Mutational analysis of a minibinder against a DUF4157 domain-containing protein

The target was a DUF4157 domain-containing protein from Actinophytocola sp.

Target sequence: MANFEYGKAGRPAQWIILDTGAWGRAEVPGNRIWIAPRTPCDKVYSVAVHEWTHHMQGVVYRTWAEVQRELAPYGGPEMVADCGALLLGATWIRYGCPGRYTTDAAAAILRGERP

Starting minibinder sequence: MSTIDFSDKEFMKNVEEAIKNGETIVINLDLNAASSGGSGSASSRLKRLKRLFRLLKKIIKLLKKHKQ

Backbone model:
Amino acid sequence: MANFEYGKAGRPAQWIILDTGAWGRAEVPGNRIWIAPRTPCDKVYSVAVHEWTHHMQGVVYRTWAEVQRELAPYGGPEMVADCGALLLGATWIRYGCPGRYTTDAAAAILRGERP
Amino acid sequence: MSTIDFSDKEFMKNVEEAIKNGETIVINLDLNAASSGGSGSASSRLKRLKRLFRLLKKIIKLLKKHKQ
């Protein structure tokens, strides 16, 4: 395992390039984020920003159960993550972004705030 | 962002060497976004984060070149 530092040494997020069975995965809550090496090159950025939005869900909320409950009115954690990915410049999403209501929730989460 | 500056060729050469040695590539990121709740640094963190995501794309491209 070869480690490369980006930013100062705190290590609040760890990006691991490894195939977990999906193109992307994130601990929620947690600090580990995975991107599979088989991810199509033109989708890597979009997958990464989706997983980052999931990571921020874990920053804002305390448990996965809380994330699911609190984000249900906005279409759930996956659609909120897709909306966050679009805000960050994704060109591809998997689950969909239903509209402004969900996008506003994603924006708050990306700022580290509850919607 | 502190002293780790990915100025290009040297960083990617080191990553390529690790790939050739069959090592899993891990990027340790510290944006520390939560501790800077003020308004002035959010744009800067976003730019660094987007740069990281583009770096991940380059690394995966390199992994595919070496057949994993």
């Amino acid at each position: 395992m070869a480690n490369f530092e980006y930013g100062k040494a705190g290590r609040p997020a760890q990006w691991i390039i490894l195939d977990t069975g999906a193109w992307g995965r994130a601990e929620v809550p947690g600090n580990r984020i995975w991107i599979a090496p088989r991810t199509p090159c033109d989708k890597v950025y979009s997958v990464a920003v989706h997983e980052w939005t999931h990571h921020m869900q874990g920053v804002v909320y305390r448990t996965w159960a809380e994330v699911q409950r609190e984000l249900a009115p906005y279409g759930g954690p996956e659609m909120v993550a897709d909306c966050g990915a679009l805000l960050l410049g994704a060109t591809w999403i998997r689950y969909g972004c239903p509209g402004r209501y969900t996008t506003d929730a994603a924006a708050a989460i990306l700022r580290g705030e509850r919607p | 962002m502190s002293t780790i500056d990915f100025s290009d060729k040297e960083f990617m050469k080191n990553v390529e060497e690790a790939i050739k040695n069959g090592e899993t590539i891990v990027i340790n990121l510290d944006l520390n976004a939560a501790s800077s709740g003020g308004s002035g640094s959010a744009s800067s963190r976003l730019k660094r984060l987007k740069r990281l995501f583009r770096l991940l794309k380059k690394i995966i491209k390199l992994l595919k070149k070496h057949k994993q």

Binding was never measured; all structures and outcomes described here were computed by a predictive model.

Design 1. The model indicated that L52F strengthened the interface with the target. In the binder's second helix, L52 had packed against target Y6 and W15, and the phenylalanine kept both partners. Binder D8 also gained a hydrogen bond to target Y6, and binder F11 came to rest against the same residue. A larger, flat side chain may have fitted better between the two target rings. L52F was carried into the parent sequence.

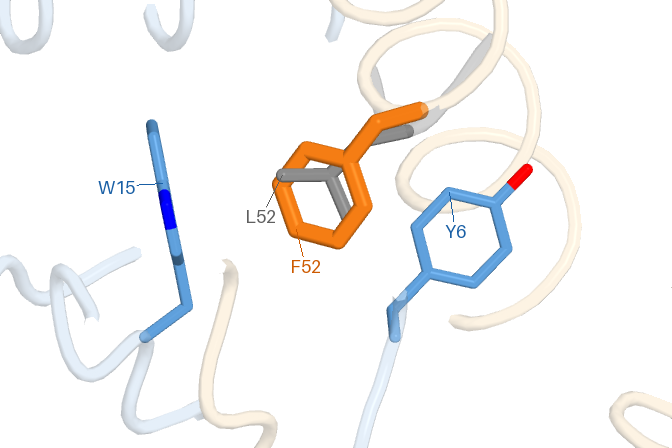
L52F beside target Y6 and W15, with the old side chain in gray, the new one in orange and target residues in blue. Throughout, dashed lines are the polar contacts of just the one model drawn; the description keeps to bonds found in a majority of the models.

Design 2. When K57F was assessed, the predicted complex fell far short of that of the parent sequence. Position 57, also in the second helix, exchanged a contact with target V44 for one with C41. Binder K50, R54 and K61 lost their contacts with target L88, Y45 and C41, respectively. Losses spread over several turns suggested that the rigid ring disturbed the seating of the helix. The mutation was discarded.

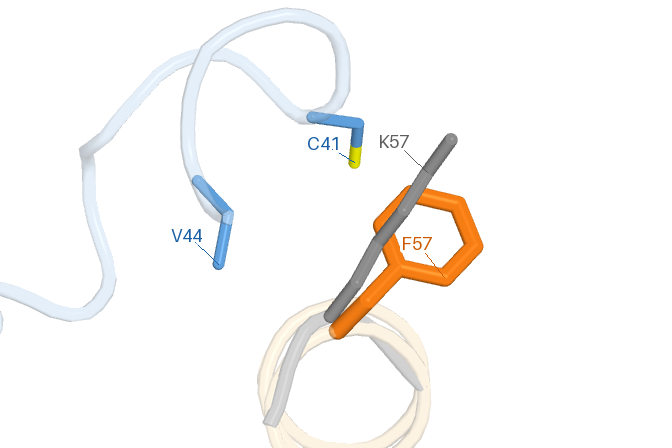
K57F with target C41 and V44.

Design 3. K57E likely favored complex formation. The glutamate packed against target V44 as the lysine had, while binder I59 lost contact with target I17, so the contacts did not explain the gain. One possibility was that a flexible, acidic side chain preserved the packing while easing repulsion in a lysine-rich helix. K57E joined L52F in the parent sequence.

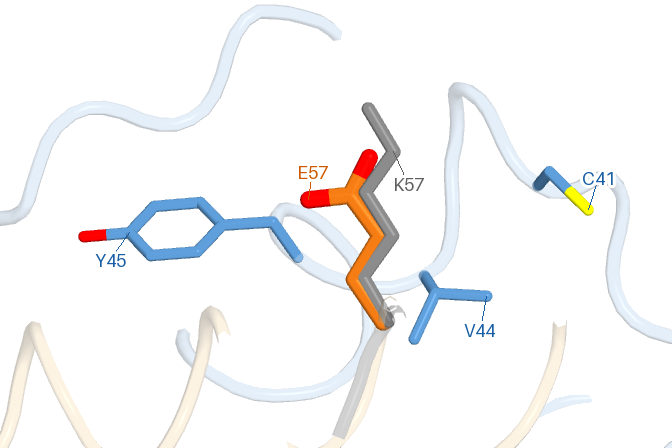
K57E with target C41, V44 and Y45.

Design 4. With I27L+F53Y, predicted binding dropped sharply. Position 27, in the binder strand that paired with the target, kept its backbone hydrogen bond to target W15 and added packing on F4. In the second helix, F53 had lain among target W15, Y45, A48, V49 and W52; the tyrosine lost W52. Binder D8 and F11 also parted from target Y6, and binder N14 from target F4, although I59 regained target I17. The loss could not be assigned to either mutation alone, and neither was kept.

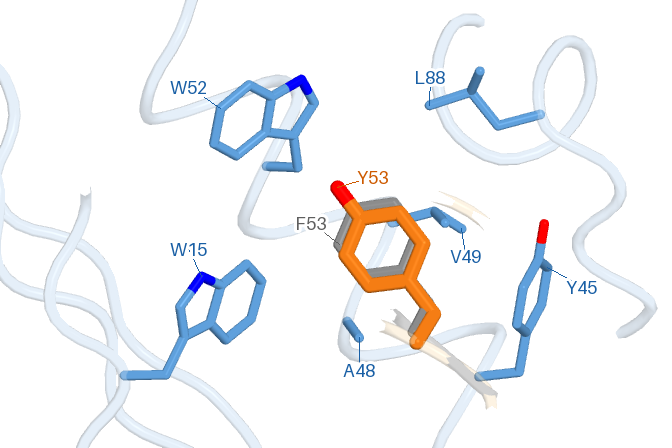
F53Y with target W15, Y45, A48, V49, W52 and L88.

Design 5. According to the model, F53L+I60F left the interface about as strong as before. The smaller leucine at 53 no longer reached target V49 or W52. Further along the helix, F60 retained the isoleucine's contacts with target P37 and V44 and added I17, I35 and A36, while binder K64 lost its packing on target R38 and its hydrogen bond to the backbone of T39. The two mutations might have offset each other or each been neutral. The parent sequence was retained.

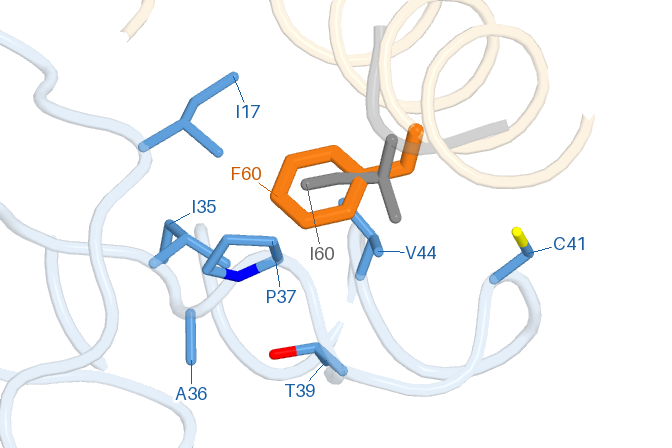
I60F with target I17, I35, A36, P37, T39, C41 and V44.

Design 6. On assessment of S43A, the modelled binder performed like the parent sequence. Neither serine nor alanine at this position in the second helix made a persistent contact with the target. Alanine generally favors helices more than serine does, but no benefit was evident, and the mutation was set aside.

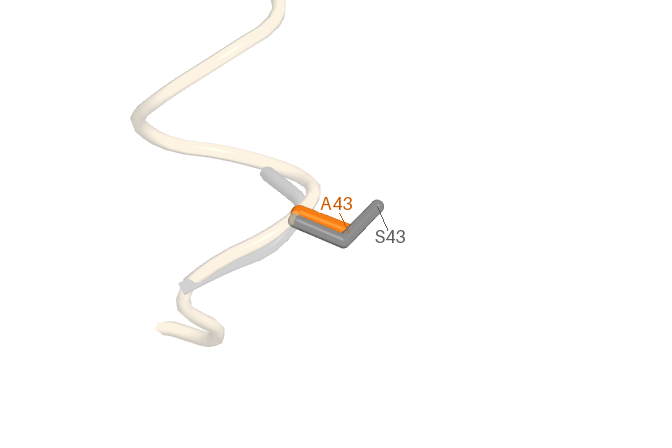
S43A, with no target residue near enough to be drawn.

Design 7. E23W+I25L likely disfavored complex formation. In the loop preceding the binder strand, W23 touched target A2, as the glutamate had. Within the strand, L25 preserved the packing on target F4 and I17 and the backbone hydrogen bond to I17. Only the packing of binder D30 on target G10 disappeared. An exposed tryptophan or leucine's weaker preference for strands could have been responsible, but the two were not separated. Both mutations were dropped.

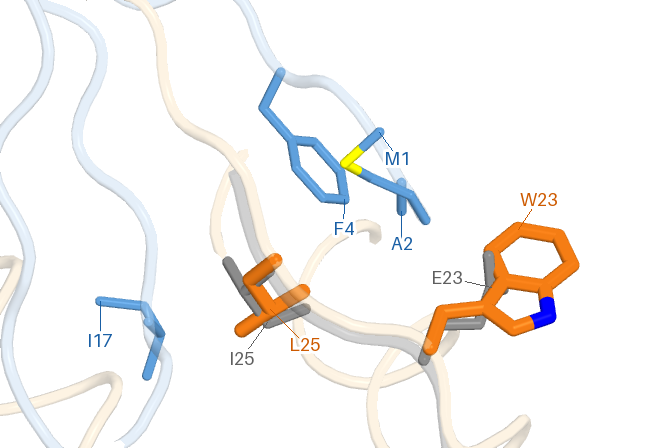
E23W+I25L with target M1, A2, F4 and I17.

Design 8. With L56R, predicted binding fell steeply. L56, in the second helix, had packed on target W15, whereas the arginine variant could not be placed reliably on the target, so no new contacts could be read. A long, charged side chain was probably incompatible with this nonpolar part of the interface. The parent sequence kept its leucine.

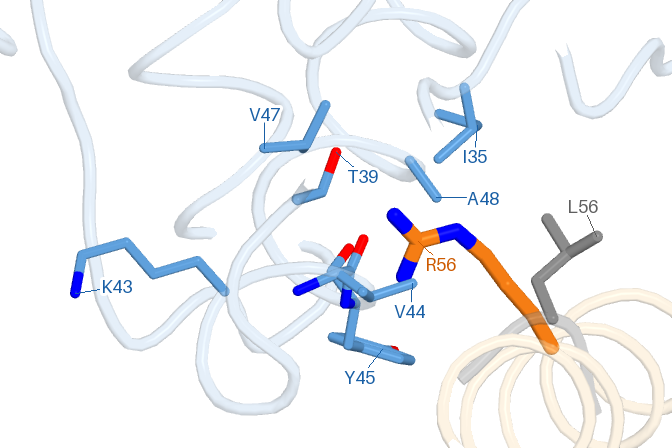
L56R, overlaid on the pose of the parent sequence, with target I35, T39, K43, V44, Y45, V47 and A48.

Design 9. The model found that I27A weakened the interface. The backbone hydrogen bond from this strand position to target W15 survived, so the contacts offered no explanation. Isoleucine is β-branched and well suited to strands, and alanine may have supported the strand less well or left a gap in the binder's own core. The mutation was not adopted.

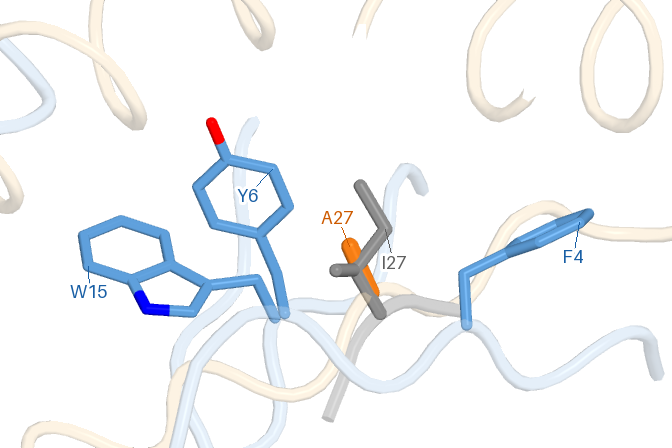
I27A with target F4, Y6 and W15.

Design 10. Assessment of L63Y gave a predicted performance similar to that of the parent sequence. Near the end of the second helix, the tyrosine kept the leucine's contact with target I17 and also reached P37, and binder I60 gained target I35. However, binder N14 and K64 lost target F4 and R38, respectively. This edge of the interface appeared to accommodate a ring without net benefit, and L63 was retained.

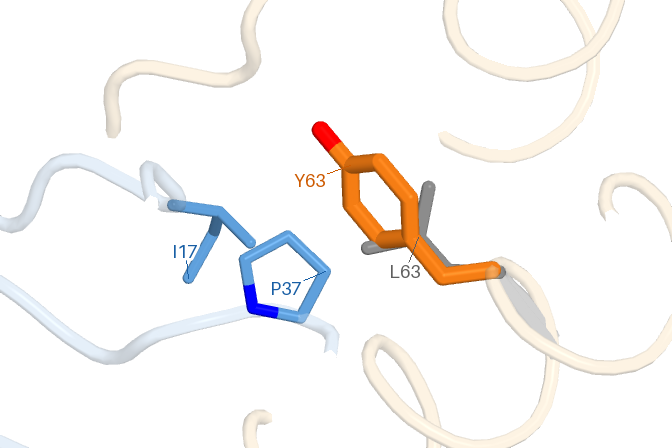
L63Y with target I17 and P37.

Design 11. L49F likely disfavored complex formation, and by a wide margin. L49, in the second helix, had packed on target W52; the phenylalanine touched both W52 and L88, but binder D30 lost its hydrogen bond to the backbone of target G10. The ring may have been too bulky here, displacing the binder loop that carried D30. The mutation was rejected.

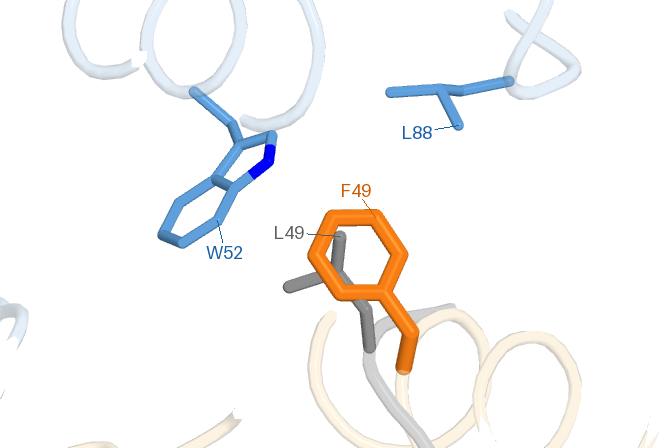
L49F with target W52 and L88.

Design 12. With N14K+S43A, predicted binding rose. In the first helix, N14 had packed on target F4, whereas K14 had no lasting target contact; A43 only grazed F4. The binder shifted on the target: R45 met target G7 and I59 regained target I17, while D8 lost its hydrogen bond to target Y6 and F11 left target F4 and Y6. Because S43A alone had been neutral, the gain probably required N14K, by itself or in combination, and may have reflected the altered pose. Both mutations entered the parent sequence.

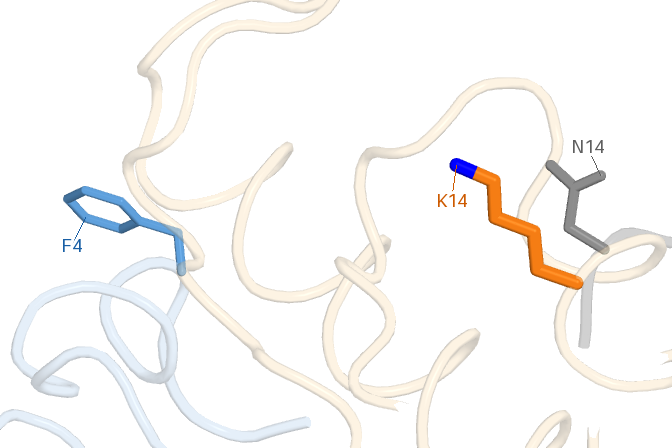
N14K with target F4.

Design 13. In the model, I60F left the strength of the interface essentially unchanged. As in design 5, the ring added target I17, I35 and A36 to the existing contacts with P37 and V44. Binder L63 gained target I17, but I59 lost it, and binder R45 and K64 lost target G7 and R38, respectively. The broader packing seemed to come at the expense of other contacts, and I60 was kept.

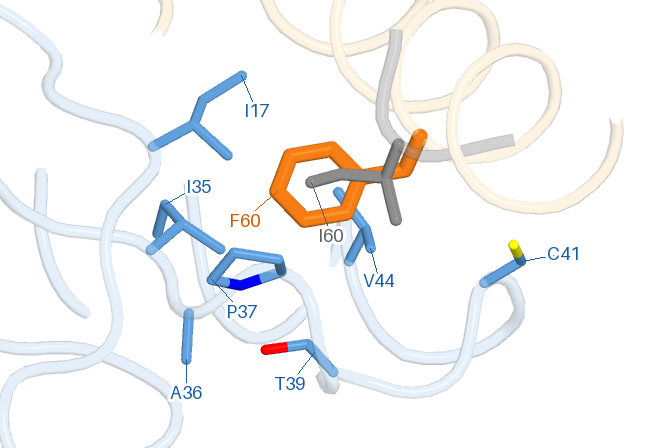
I60F with target I17, I35, A36, P37, T39, C41 and V44.

Design 14. Assessed alone, F53Y was predicted to underperform the parent sequence. The tyrosine touched the same target residues as the phenylalanine: W15, Y45, A48, V49 and W52. The likely cost was burial of a hydroxyl group in a largely nonpolar pocket, which could also have contributed to the result of design 4. The mutation was discarded.

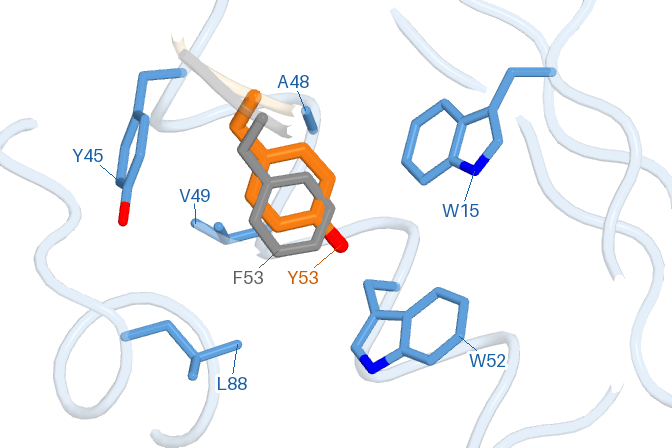
F53Y with target W15, Y45, A48, V49, W52 and L88.

Design 15. L46K likely had little effect on complex formation. Early in the second helix, the leucine had packed on target Y6, whereas the lysine lay against target L88, and binder R45 gained target A9. The position was presumably exposed enough for lysine to pack through its aliphatic stem and keep its charge in solvent. The parent sequence was unchanged.

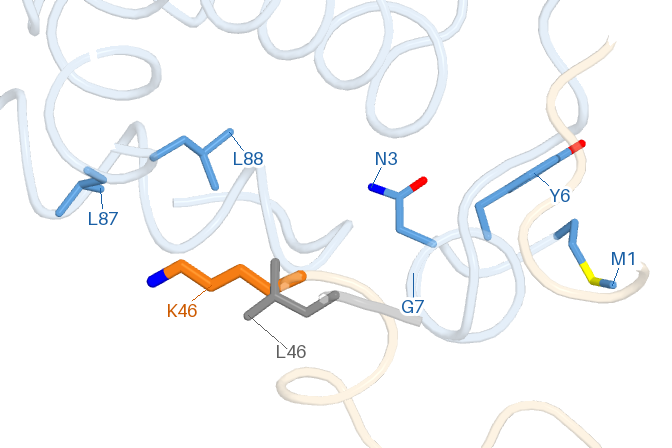
L46K with target M1, N3, Y6, G7, L87 and L88.

Design 16. With F53L, predicted binding stayed about level. The leucine kept target W15, Y45 and V49 but lost A48 and W52, and binder R45 lost target G7. Together with designs 5 and 14, this suggested that nonpolar character mattered more in the pocket than an aromatic ring. F53 was retained.

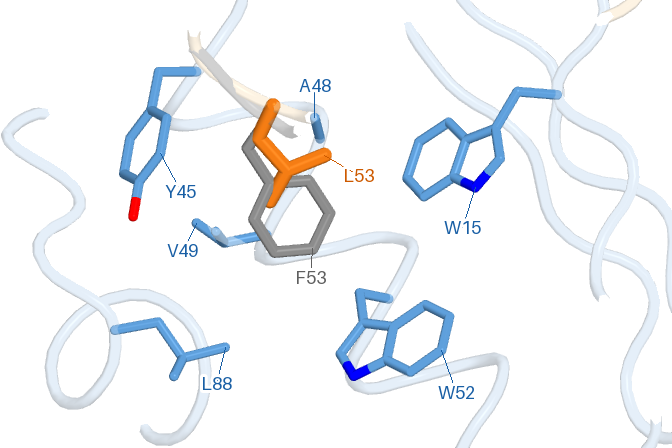
F53L with target W15, Y45, A48, V49, W52 and L88.

The best sequence overall was design 12, carrying N14K+S43A+L52F+K57E. Its interface was predicted with confidence, and it was computed to be far better than the starting binder.

Final sequence: MSTIDFSDKEFMKKVEEAIKNGETIVINLDLNAASSGGSGSAASRLKRLKRFFRLLEKIIKLLKKHKQ

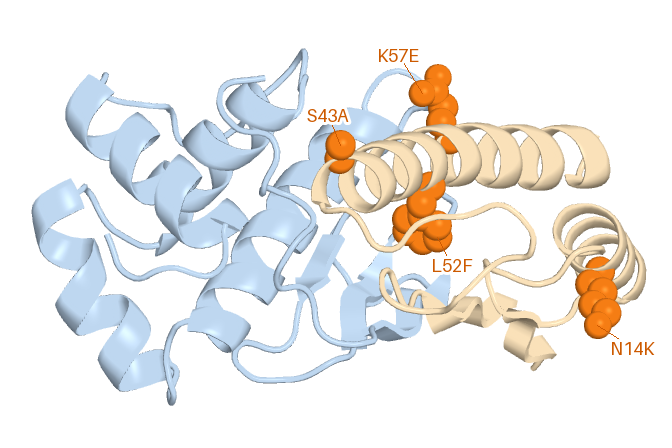
The final complex, with the target in pale blue, the binder in pale orange and the side chains that differ from the start as orange spheres.

The predictions favored a binder that engaged this target with a strand and a helix. In the strand, binder I25, I27 and L29 formed backbone hydrogen bonds to target I17, W15 and A13, and no replacement of either isoleucine appeared in an improved design. In the helix, the preferred side chains were phenylalanine at 52 and leucine at 56 against target W15, leucine at 49 against target W52, and phenylalanine or leucine at 53 in the pocket lined by target W15, Y45 and V49. Glutamate was favored at 57, beside target V44, as was K14 paired with A43. Positions 46, 60 and 63 tolerated the substitutions tried, without gain. The predictions argued against arginine at 56, tyrosine at 53, alanine at 27, and phenylalanine at 49 or 57.